Mutations in a minibinder against a Sel1 repeat protein

The target is a Sel1 repeat family protein from the methanotrophic gill symbiont of Bathymodiolus platifrons.

Target sequence: MRAVDISLGEQGRAGVVQDTKEPWPLLRKAAEQGHASAQYNLGLMYANGQGIPQDYVMAHKYFNIAASSGVKKANKNRDSVATLMTASQIEKAQNLASEWMRTHAENQ

Starting binder sequence: MTFEDVMLELEDFFVDNDDPSEEEVIKAIRKVMEQAKKDGKDLDTAVKHLEEVLKPNYLIDENDPEAIKKLKIILKALKEILKELQ

Predicted starting complex, target first:
């Protein structure tokens, strides 16, 4: 029973997203602040499932955002992940990227 | 300059350079690790931060043996840098 008791502690007690022991919150924070390189790298992490669960919708979203901010190589990565997605998934990712850009451009 | 600032510089480096030499990358990751030590960061945690940037940039095509080879060289150098600074 003792081997099971530790799994809730880190997730359940952490109201804080800025844990220095979790690398992706640092990258995520930079991406939310509009750093295009961070948005691109977050897209890569989602595409490959590196440190976070693989999610092509989120990868496509962040590649779109990064490309709109001048990271032209993100266009190639976005198109590459799109070959692995359904039309519905692509539409969802495009809507998420549009919502993100609208709300963050107005707040910056 | 902070560890976080140098990490962002590394991310910019990969965005600005599609095929950096291993020598250039090793120099950049050494700078990050040295800054982590200077800032009093846990160096094992700094290695994890670096891996999160390095691995995705080399594993875009997981079937590219040249990229995997470069990544292995870079990760070996990172472990050596960790030993040097501890």
């Amino acid at each position: 029973m003792r081997a099971v008791d530790i799994s809730l502690g880190e997730q359940g007690r952490a109201g804080v997203v800025q844990d220095t022991k979790e690398p992706w919150p640092l990258l995520r924070k930079a991406a939310e602040q509009g750093h295009a390189s961070a948005q691109y790298n977050l897209g890569l992490m989602y595409a490959n499932g590196q440190g976070i669960p693989q999610d092509y919708v989120m990868a496509h979203k962040y590649f779109n955002i990064a490309a709109s901010s001048g990271v032209k190589k993100a266009n190639k990565n976005r198109d590459s992940v799109a070959t692995l997605m359904t039309a519905s998934q692509i539409e969802k990712a495009q809507n998420l990227a549009s919502e993100w850009m609208r709300t963050h451009a107005e707040n910056q | 300059m902070t560890f976080e600032d140098v990490m962002l510089e590394l991310e910019d480096f990969f965005v600005d350079n599609d095929d950096p030499s291993e020598e250039e990358v090793i120099k950049a990751i050494r700078k990050v690790m040295e800054q982590a030590k200077k800032d009093g960061k846990d160096l094992d945690t700094a290695v994890k931060h670096l891996e999160e940037v390095l691995k995705p940039n080399y594993l875009i095509d997981e079937n590219d043996p040249e990229a995997i080879k470069k990544l292995k060289i870079i990760l070996k150098a990172l472990k050596e840098i960790l030993k040097e600074l501890q």

All structures and outcomes here are computed rather than measured, with each effect judged by comparing predicted interfaces.

The starting binder is the first template, the design on which mutations are made, and it receives E11Q, D18F and E52R. Its Glu11 grazes target Leu27, Ser37, Ala38 and Asn41, its Asp18 forms a salt bridge with target Lys73, and its Glu52 rests against target Met45. Set against the template, this variant is a weaker predicted binder and is dropped. It cannot be placed reliably on the target, so its contacts are unknown. Losing the salt bridge may hurt, but no mutation can be blamed individually.

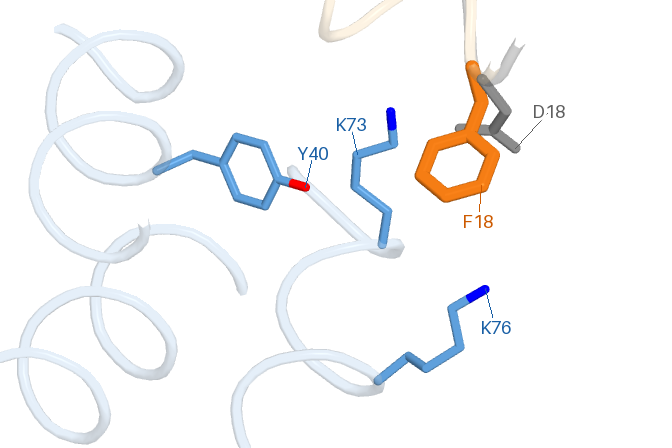
D18F laid onto the starting pose near target Tyr40, Lys73 and Lys76, with the old side chain gray, the new one orange and target residues blue. These views use one predicted model apiece and draw its polar contacts as dashes; the text goes by what most predictions agree on, which may be fewer bonds.

The binder is next changed by E11V alone, replacing the helix 1 glutamate that skims target Leu27, Ser37, Ala38 and Asn41. What follows is a large predicted enhancement of binding, and this variant becomes the template. Val11 sits against target Ser37, and binder Leu8 gains target Leu26 and Ala30, although binder His49 leaves Leu26. A compact nonpolar side chain probably suits this uncharged patch better than a carboxylate, which is costly to remove from water.

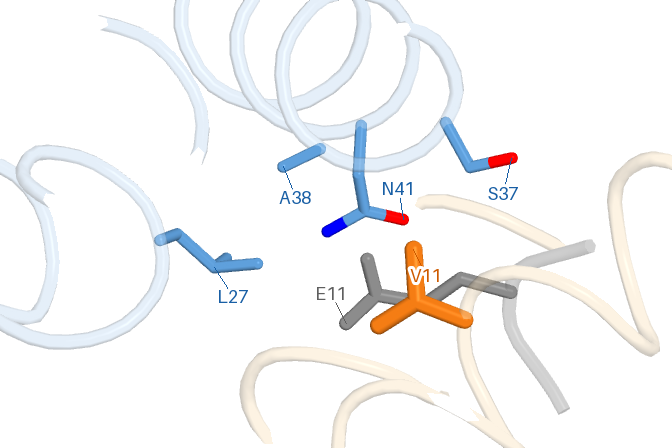
E11V with target Leu27, Ser37, Ala38 and Asn41.

T45D alters a helix 3 threonine that has no consistent contact with the target. The modelled interface is plausibly as stable as before, and the template is unchanged. Asp45 finds no lasting partner either, which likely explains the result.

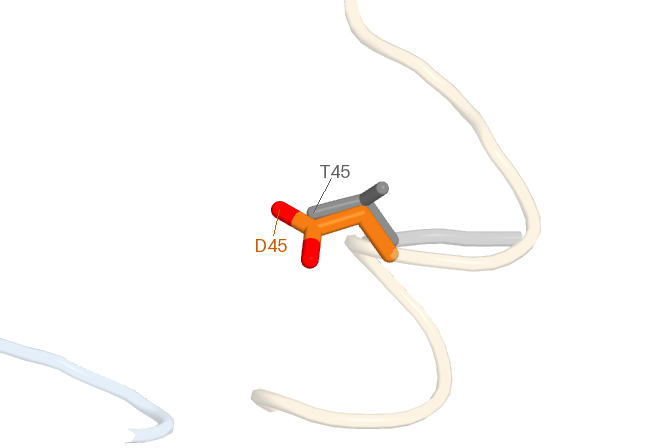
T45D, with no target residue near enough to draw.

E52F replaces a helix 3 glutamate that now only brushes target Trp24, Asn41 and Met45. Predicted binding is steady, so Glu52 stays. The new ring lies against target Pro23, Trp24, Leu27, Met45 and Gly51, and binder Thr45 reaches target Lys21. The contacts do not explain why this extra packing brings no benefit.

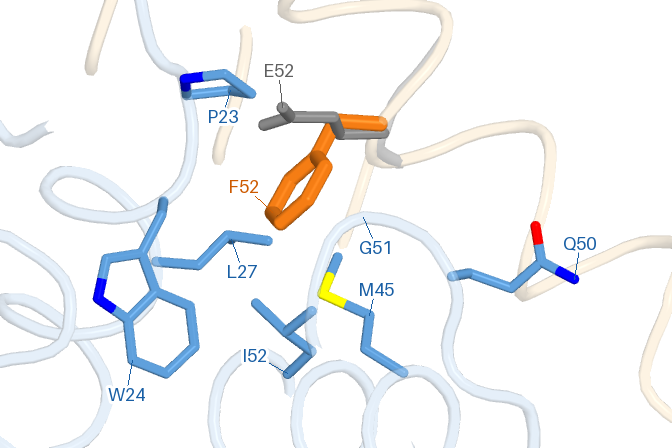
E52F with target Pro23, Trp24, Leu27, Met45 and Gly51.

T45D, H49M and P56A are combined in helix 3. Binder Thr45 has no regular partner, His49 stacks against and hydrogen bonds to target Trp24, and binder Pro56 meets target Leu44, Met45 and Gln50. Together the mutations raise predicted affinity, and all three enter the template. Asp45 hydrogen bonds to target Thr20 and touches Lys21. Binder Met49 lies along target Thr20 through Pro23, with a hydrogen bond between its backbone and that of Lys21. The backbone of binder Ala56 bonds to target Gln50.

Nearby, binder Lys48 and Val53 gain target Lys21 and Pro23 respectively, while binder Glu52 comes close to the like charge of target Glu22. The gain may come from helix 3 engaging this target loop. T45D alone was neutral, so at least one of the other mutations seems necessary, but their shares are unknown.

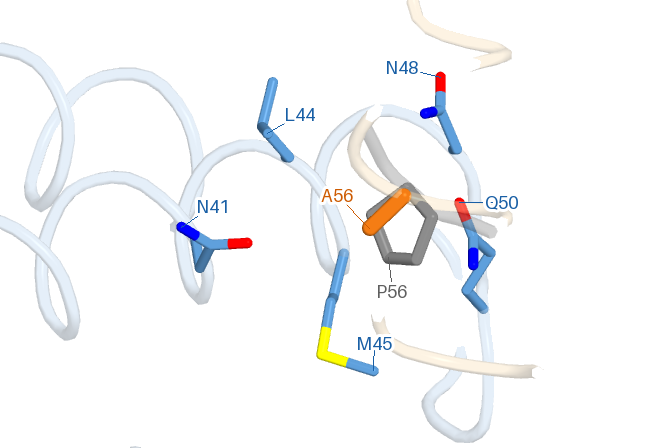
P56A with target Asn41, Leu44, Met45, Asn48 and Gln50.

E4F, V11Y and M49Y introduce three aromatic rings. In the template, Glu4 contacts target Leu26, Val11 contacts target Ser37 and Asn41, and Met49 follows target Thr20 through Pro23. This variant is predicted to be a far weaker binder than the template and is set aside. Phe4 meets target Leu26, Lys29 and Ala30, Tyr11 meets target Leu27, Ser37 and Ala38, and Tyr49 moves to target Pro25 and Leu26. Binder Phe3 and Lys55 gain contacts, but Leu8 loses target Leu26 and Ala30, and binder Lys48 loses target Lys21. The combined bulk probably shifts both helices from their earlier seating.

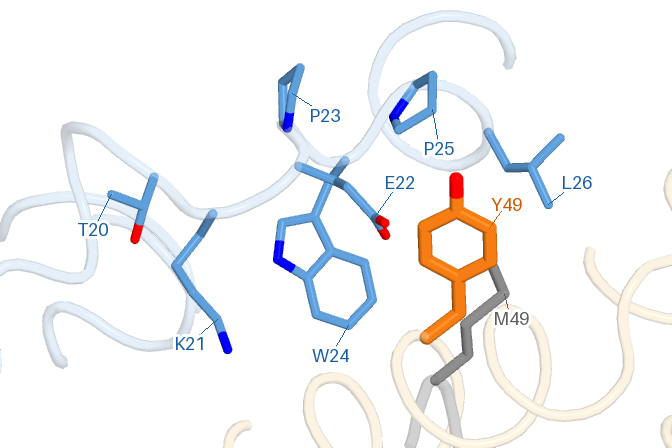
M49Y with the target stretch from Thr20 to Leu26.

The binder is changed by N17Y, at a loop asparagine in marginal contact with target Lys73. No net effect on binding is predicted, and Asn17 stays. Tyr17 is just as peripheral, which suggests that the position contributes little. Binder Val15 loses its backbone hydrogen bond to Lys73 at no evident cost.

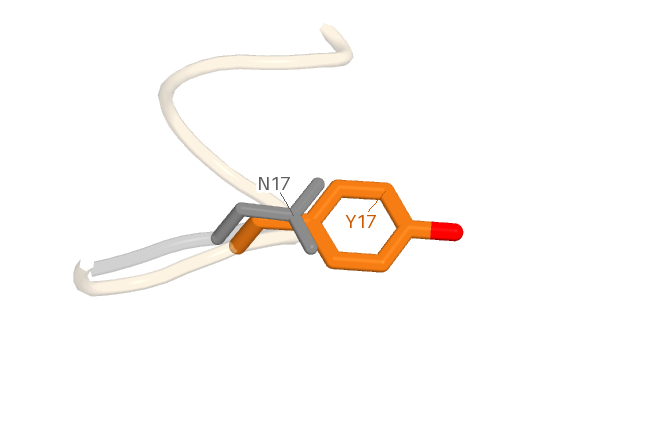
N17Y, with no target residue within drawing distance.

L59I changes a loop leucine whose backbone hydrogen bonds to target Asn48. The predicted interface is plausibly as stable as before, and the template keeps Leu59. Ile59 makes the same bond, presumably because a backbone contact depends little on which of these similar side chains is present.

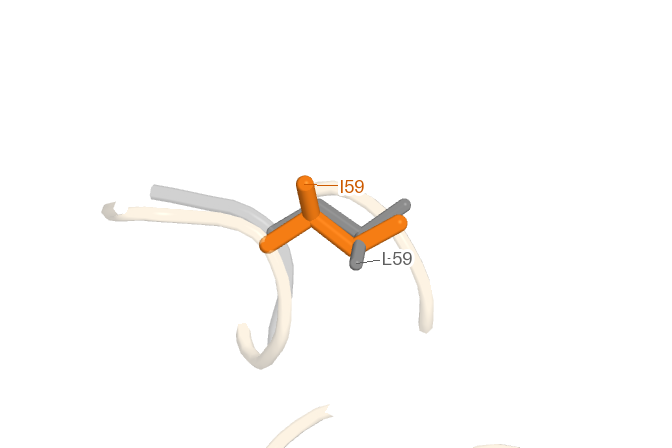
L59I, with no target residue close enough to show.

E52T replaces the glutamate that sits near target Glu22, leans on Pro23 and bonds through its backbone to Gln50. For this mutation, predicted binding is higher, and Thr52 joins the template. It fits against target Pro23, Met45 and Gln50, and binder Lys55 also reaches Gln50, though binder Met49 loses its backbone bond to target Lys21. The likely benefit is relief of charge repulsion by a side chain small enough to fit the space.

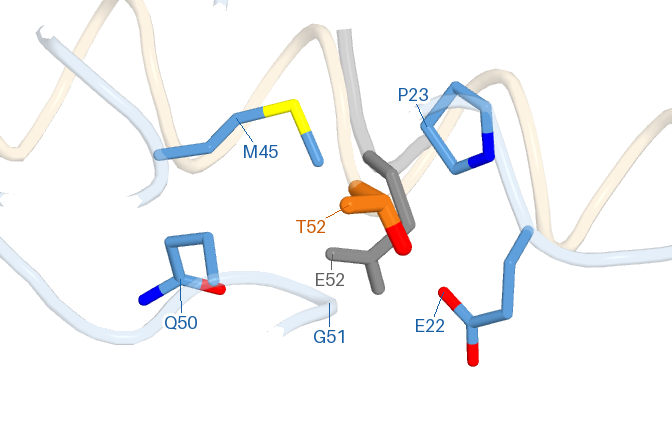
E52T with target Glu22, Pro23, Met45, Gln50 and Gly51.

M7E changes a helix 1 methionine that rests on target Leu26. The mutation sharply lowers predicted affinity and is rejected. Glu7 still touches Leu26, but hydrogen bonds vanish between binder Asp12 and target His35, and from binder Lys41 and Asp45 to target Thr20. A charge against the hydrophobic leucine probably unsettles the interface well beyond the mutated site.

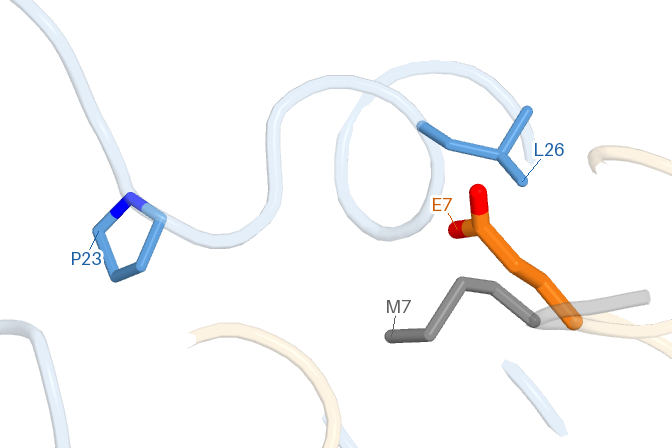
M7E with target Pro23 and Leu26.

D45E, M49F and L59E come together. Binder Asp45 bonds to target Thr20 and touches Lys21, binder Met49 covers target Lys21 through Pro23, and binder Leu59 grazes target Asn48 and Gln50. The variant is a weaker predicted binder than the template and is not kept. Glu45 retains only a faint contact with Lys21, Phe49 slides toward target Pro23, Trp24 and Leu26, and binder Lys41 loses the Thr20 backbone. Glu59 bonds to target Gln50 and binder Ala56 gains target Leu44, but the looser hold on the Thr20 loop seems to outweigh both. Which mutation is responsible remains open.

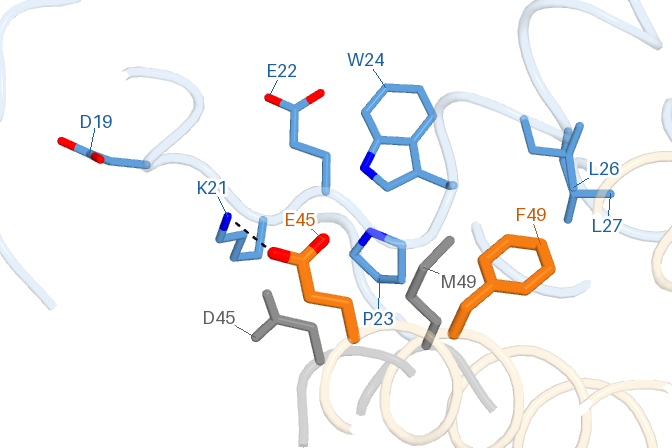
M49F and D45E with target Lys21, Glu22, Pro23, Trp24 and Leu26.

The binder is changed by V11M, A56S and L59F. Its Val11 lies against target Ser37 and Asn41, its Ala56 against target Gln50, and its Leu59 loosely beside target Asn48 and Gln50. What follows is a predicted impairment, so the template stands. Met11 trades Ser37 for target Leu27, Ser56 trades Gln50 packing for a backbone bond to Asn48, and Phe59 stays marginal. Binder Met49 regains its backbone bond to target Lys21. A poorer fit at position 11 or 56 could be the cause, but the variant does not separate them.

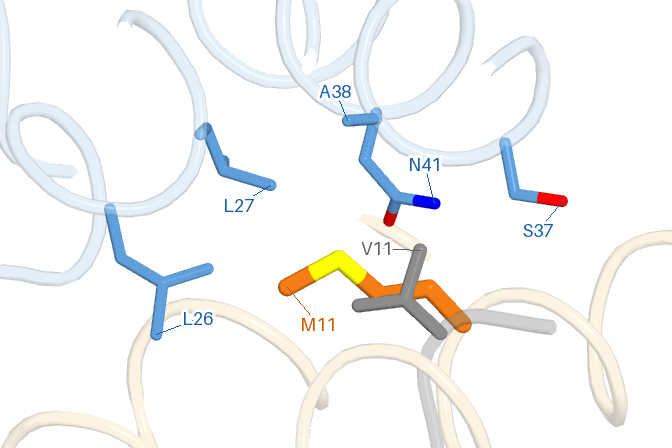
V11M with target Leu26, Leu27, Ser37, Ala38 and Asn41.

T52F replaces the threonine nestled against target Pro23, Met45 and Gln50. The modelled interface is plausibly less stable, and Thr52 stays. Phe52 keeps Pro23 and Gln50 but exchanges Met45 for target Gly51, and binder Lys41 and Asp45 lose their bonds to target Thr20. The ring may lever helix 3 away from that loop. Phenylalanine only matched glutamate on an earlier template, which also suggests that removing the charge is not enough.

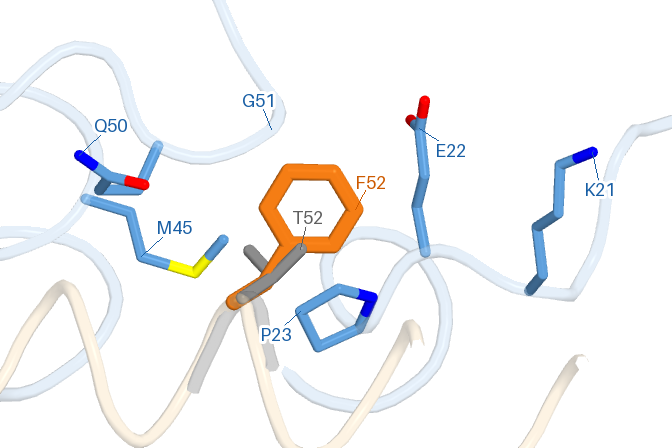
T52F with target Pro23, Met45, Gln50 and Gly51.

K48N replaces a helix 3 lysine lying near the like charge of target Lys21. Expected binding is steady, and the mutation is not adopted. The new asparagine hydrogen bonds to the Lys21 backbone. Two flexible lysines can probably avoid each other, leaving little repulsion to relieve.

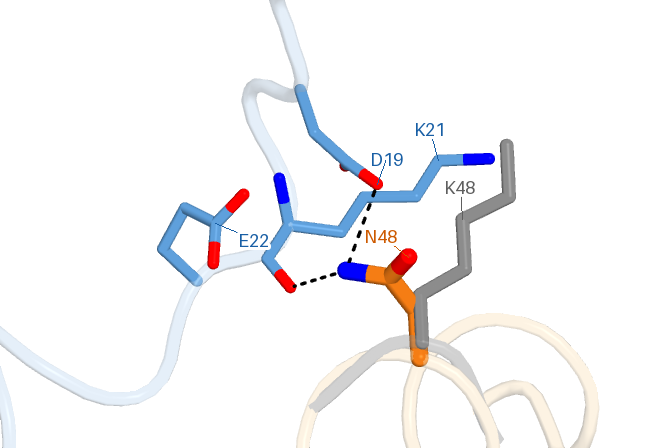
K48N with target Asp19, Lys21 and Glu22.

V11L enlarges the valine that contacts target Ser37 and Asn41. It leaves predicted affinity about unchanged, and Val11 remains. Leu11 keeps both contacts and adds target Leu27 and Ala38, while binder Asp12 loses its bond to target His35. The site appears to accept either branched aliphatic residue, with gain and loss perhaps cancelling.

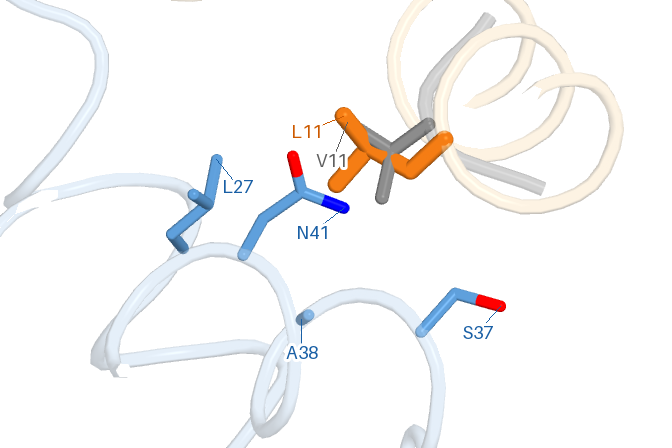
V11L with target Leu27, Ser37, Ala38 and Asn41.

A56T changes the alanine that sits against target Gln50. Set against the template, the variant is predicted to be an equivalent binder, and Ala56 stays. Thr56 contacts target Leu44 and Met45 instead, while binder Met49 recovers its backbone bond to target Lys21 and loses Pro23. This looks like an even exchange.

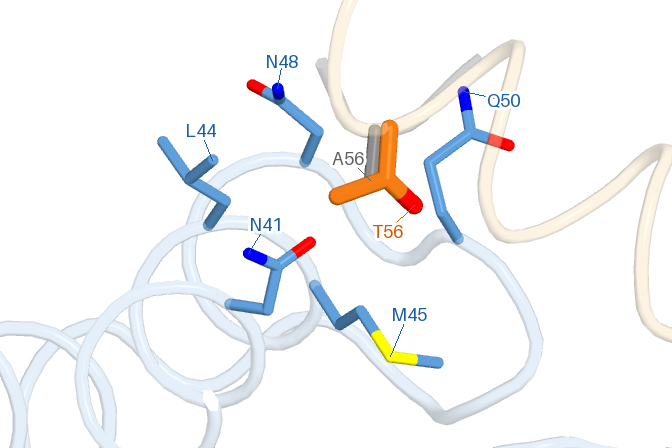
A56T with target Asn41, Leu44, Met45, Asn48 and Gln50.

The best design carries E11V, T45D, H49M, E52T and P56A. It is predicted to bind far better than the starting binder, and its interface is modelled with confidence.

Final binder sequence: MTFEDVMLELVDFFVDNDDPSEEEVIKAIRKVMEQAKKDGKDLDDAVKMLETVLKANYLIDENDPEAIKKLKIILKALKEILKELQ

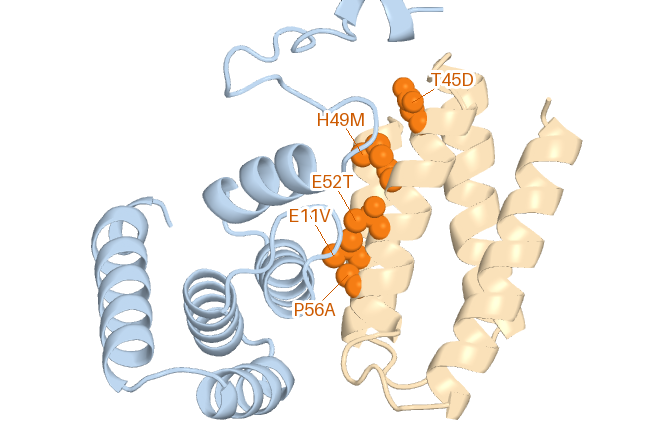
The final complex, with the target pale blue, the binder pale orange and the side chains that differ from the start as orange spheres.

On binder helix 1, the predictions favor valine or leucine at position 11, facing target Ser37 and Asn41, and nonpolar Met7 and Leu8 over target Leu26. Around them, binder Asp12 bonds to target His35 and Ser37, binder Val15 meets target Ser37, Tyr40 and Val71, and binder Asp18 pairs with target Lys73. Of these positions, only 7 and 11 were tested singly.

On helix 3, they favor a small, uncharged threonine at position 52, together with Asp45, Met49 and Ala56 as a set, which keeps the helix against target Thr20 through Pro23 and Gln50. Binder Asn57 and Ile60, both untested, hold target Asn41 and Leu44. Binder positions 17, 48, 56 and 59 each tolerate the single mutation tried, without gain. The predictions argue against glutamate at 7 or 11, against glutamate or phenylalanine in place of Thr52 and, less certainly because they were only tried in combinations, against phenylalanine or tyrosine at 49 and tyrosine or methionine at 11.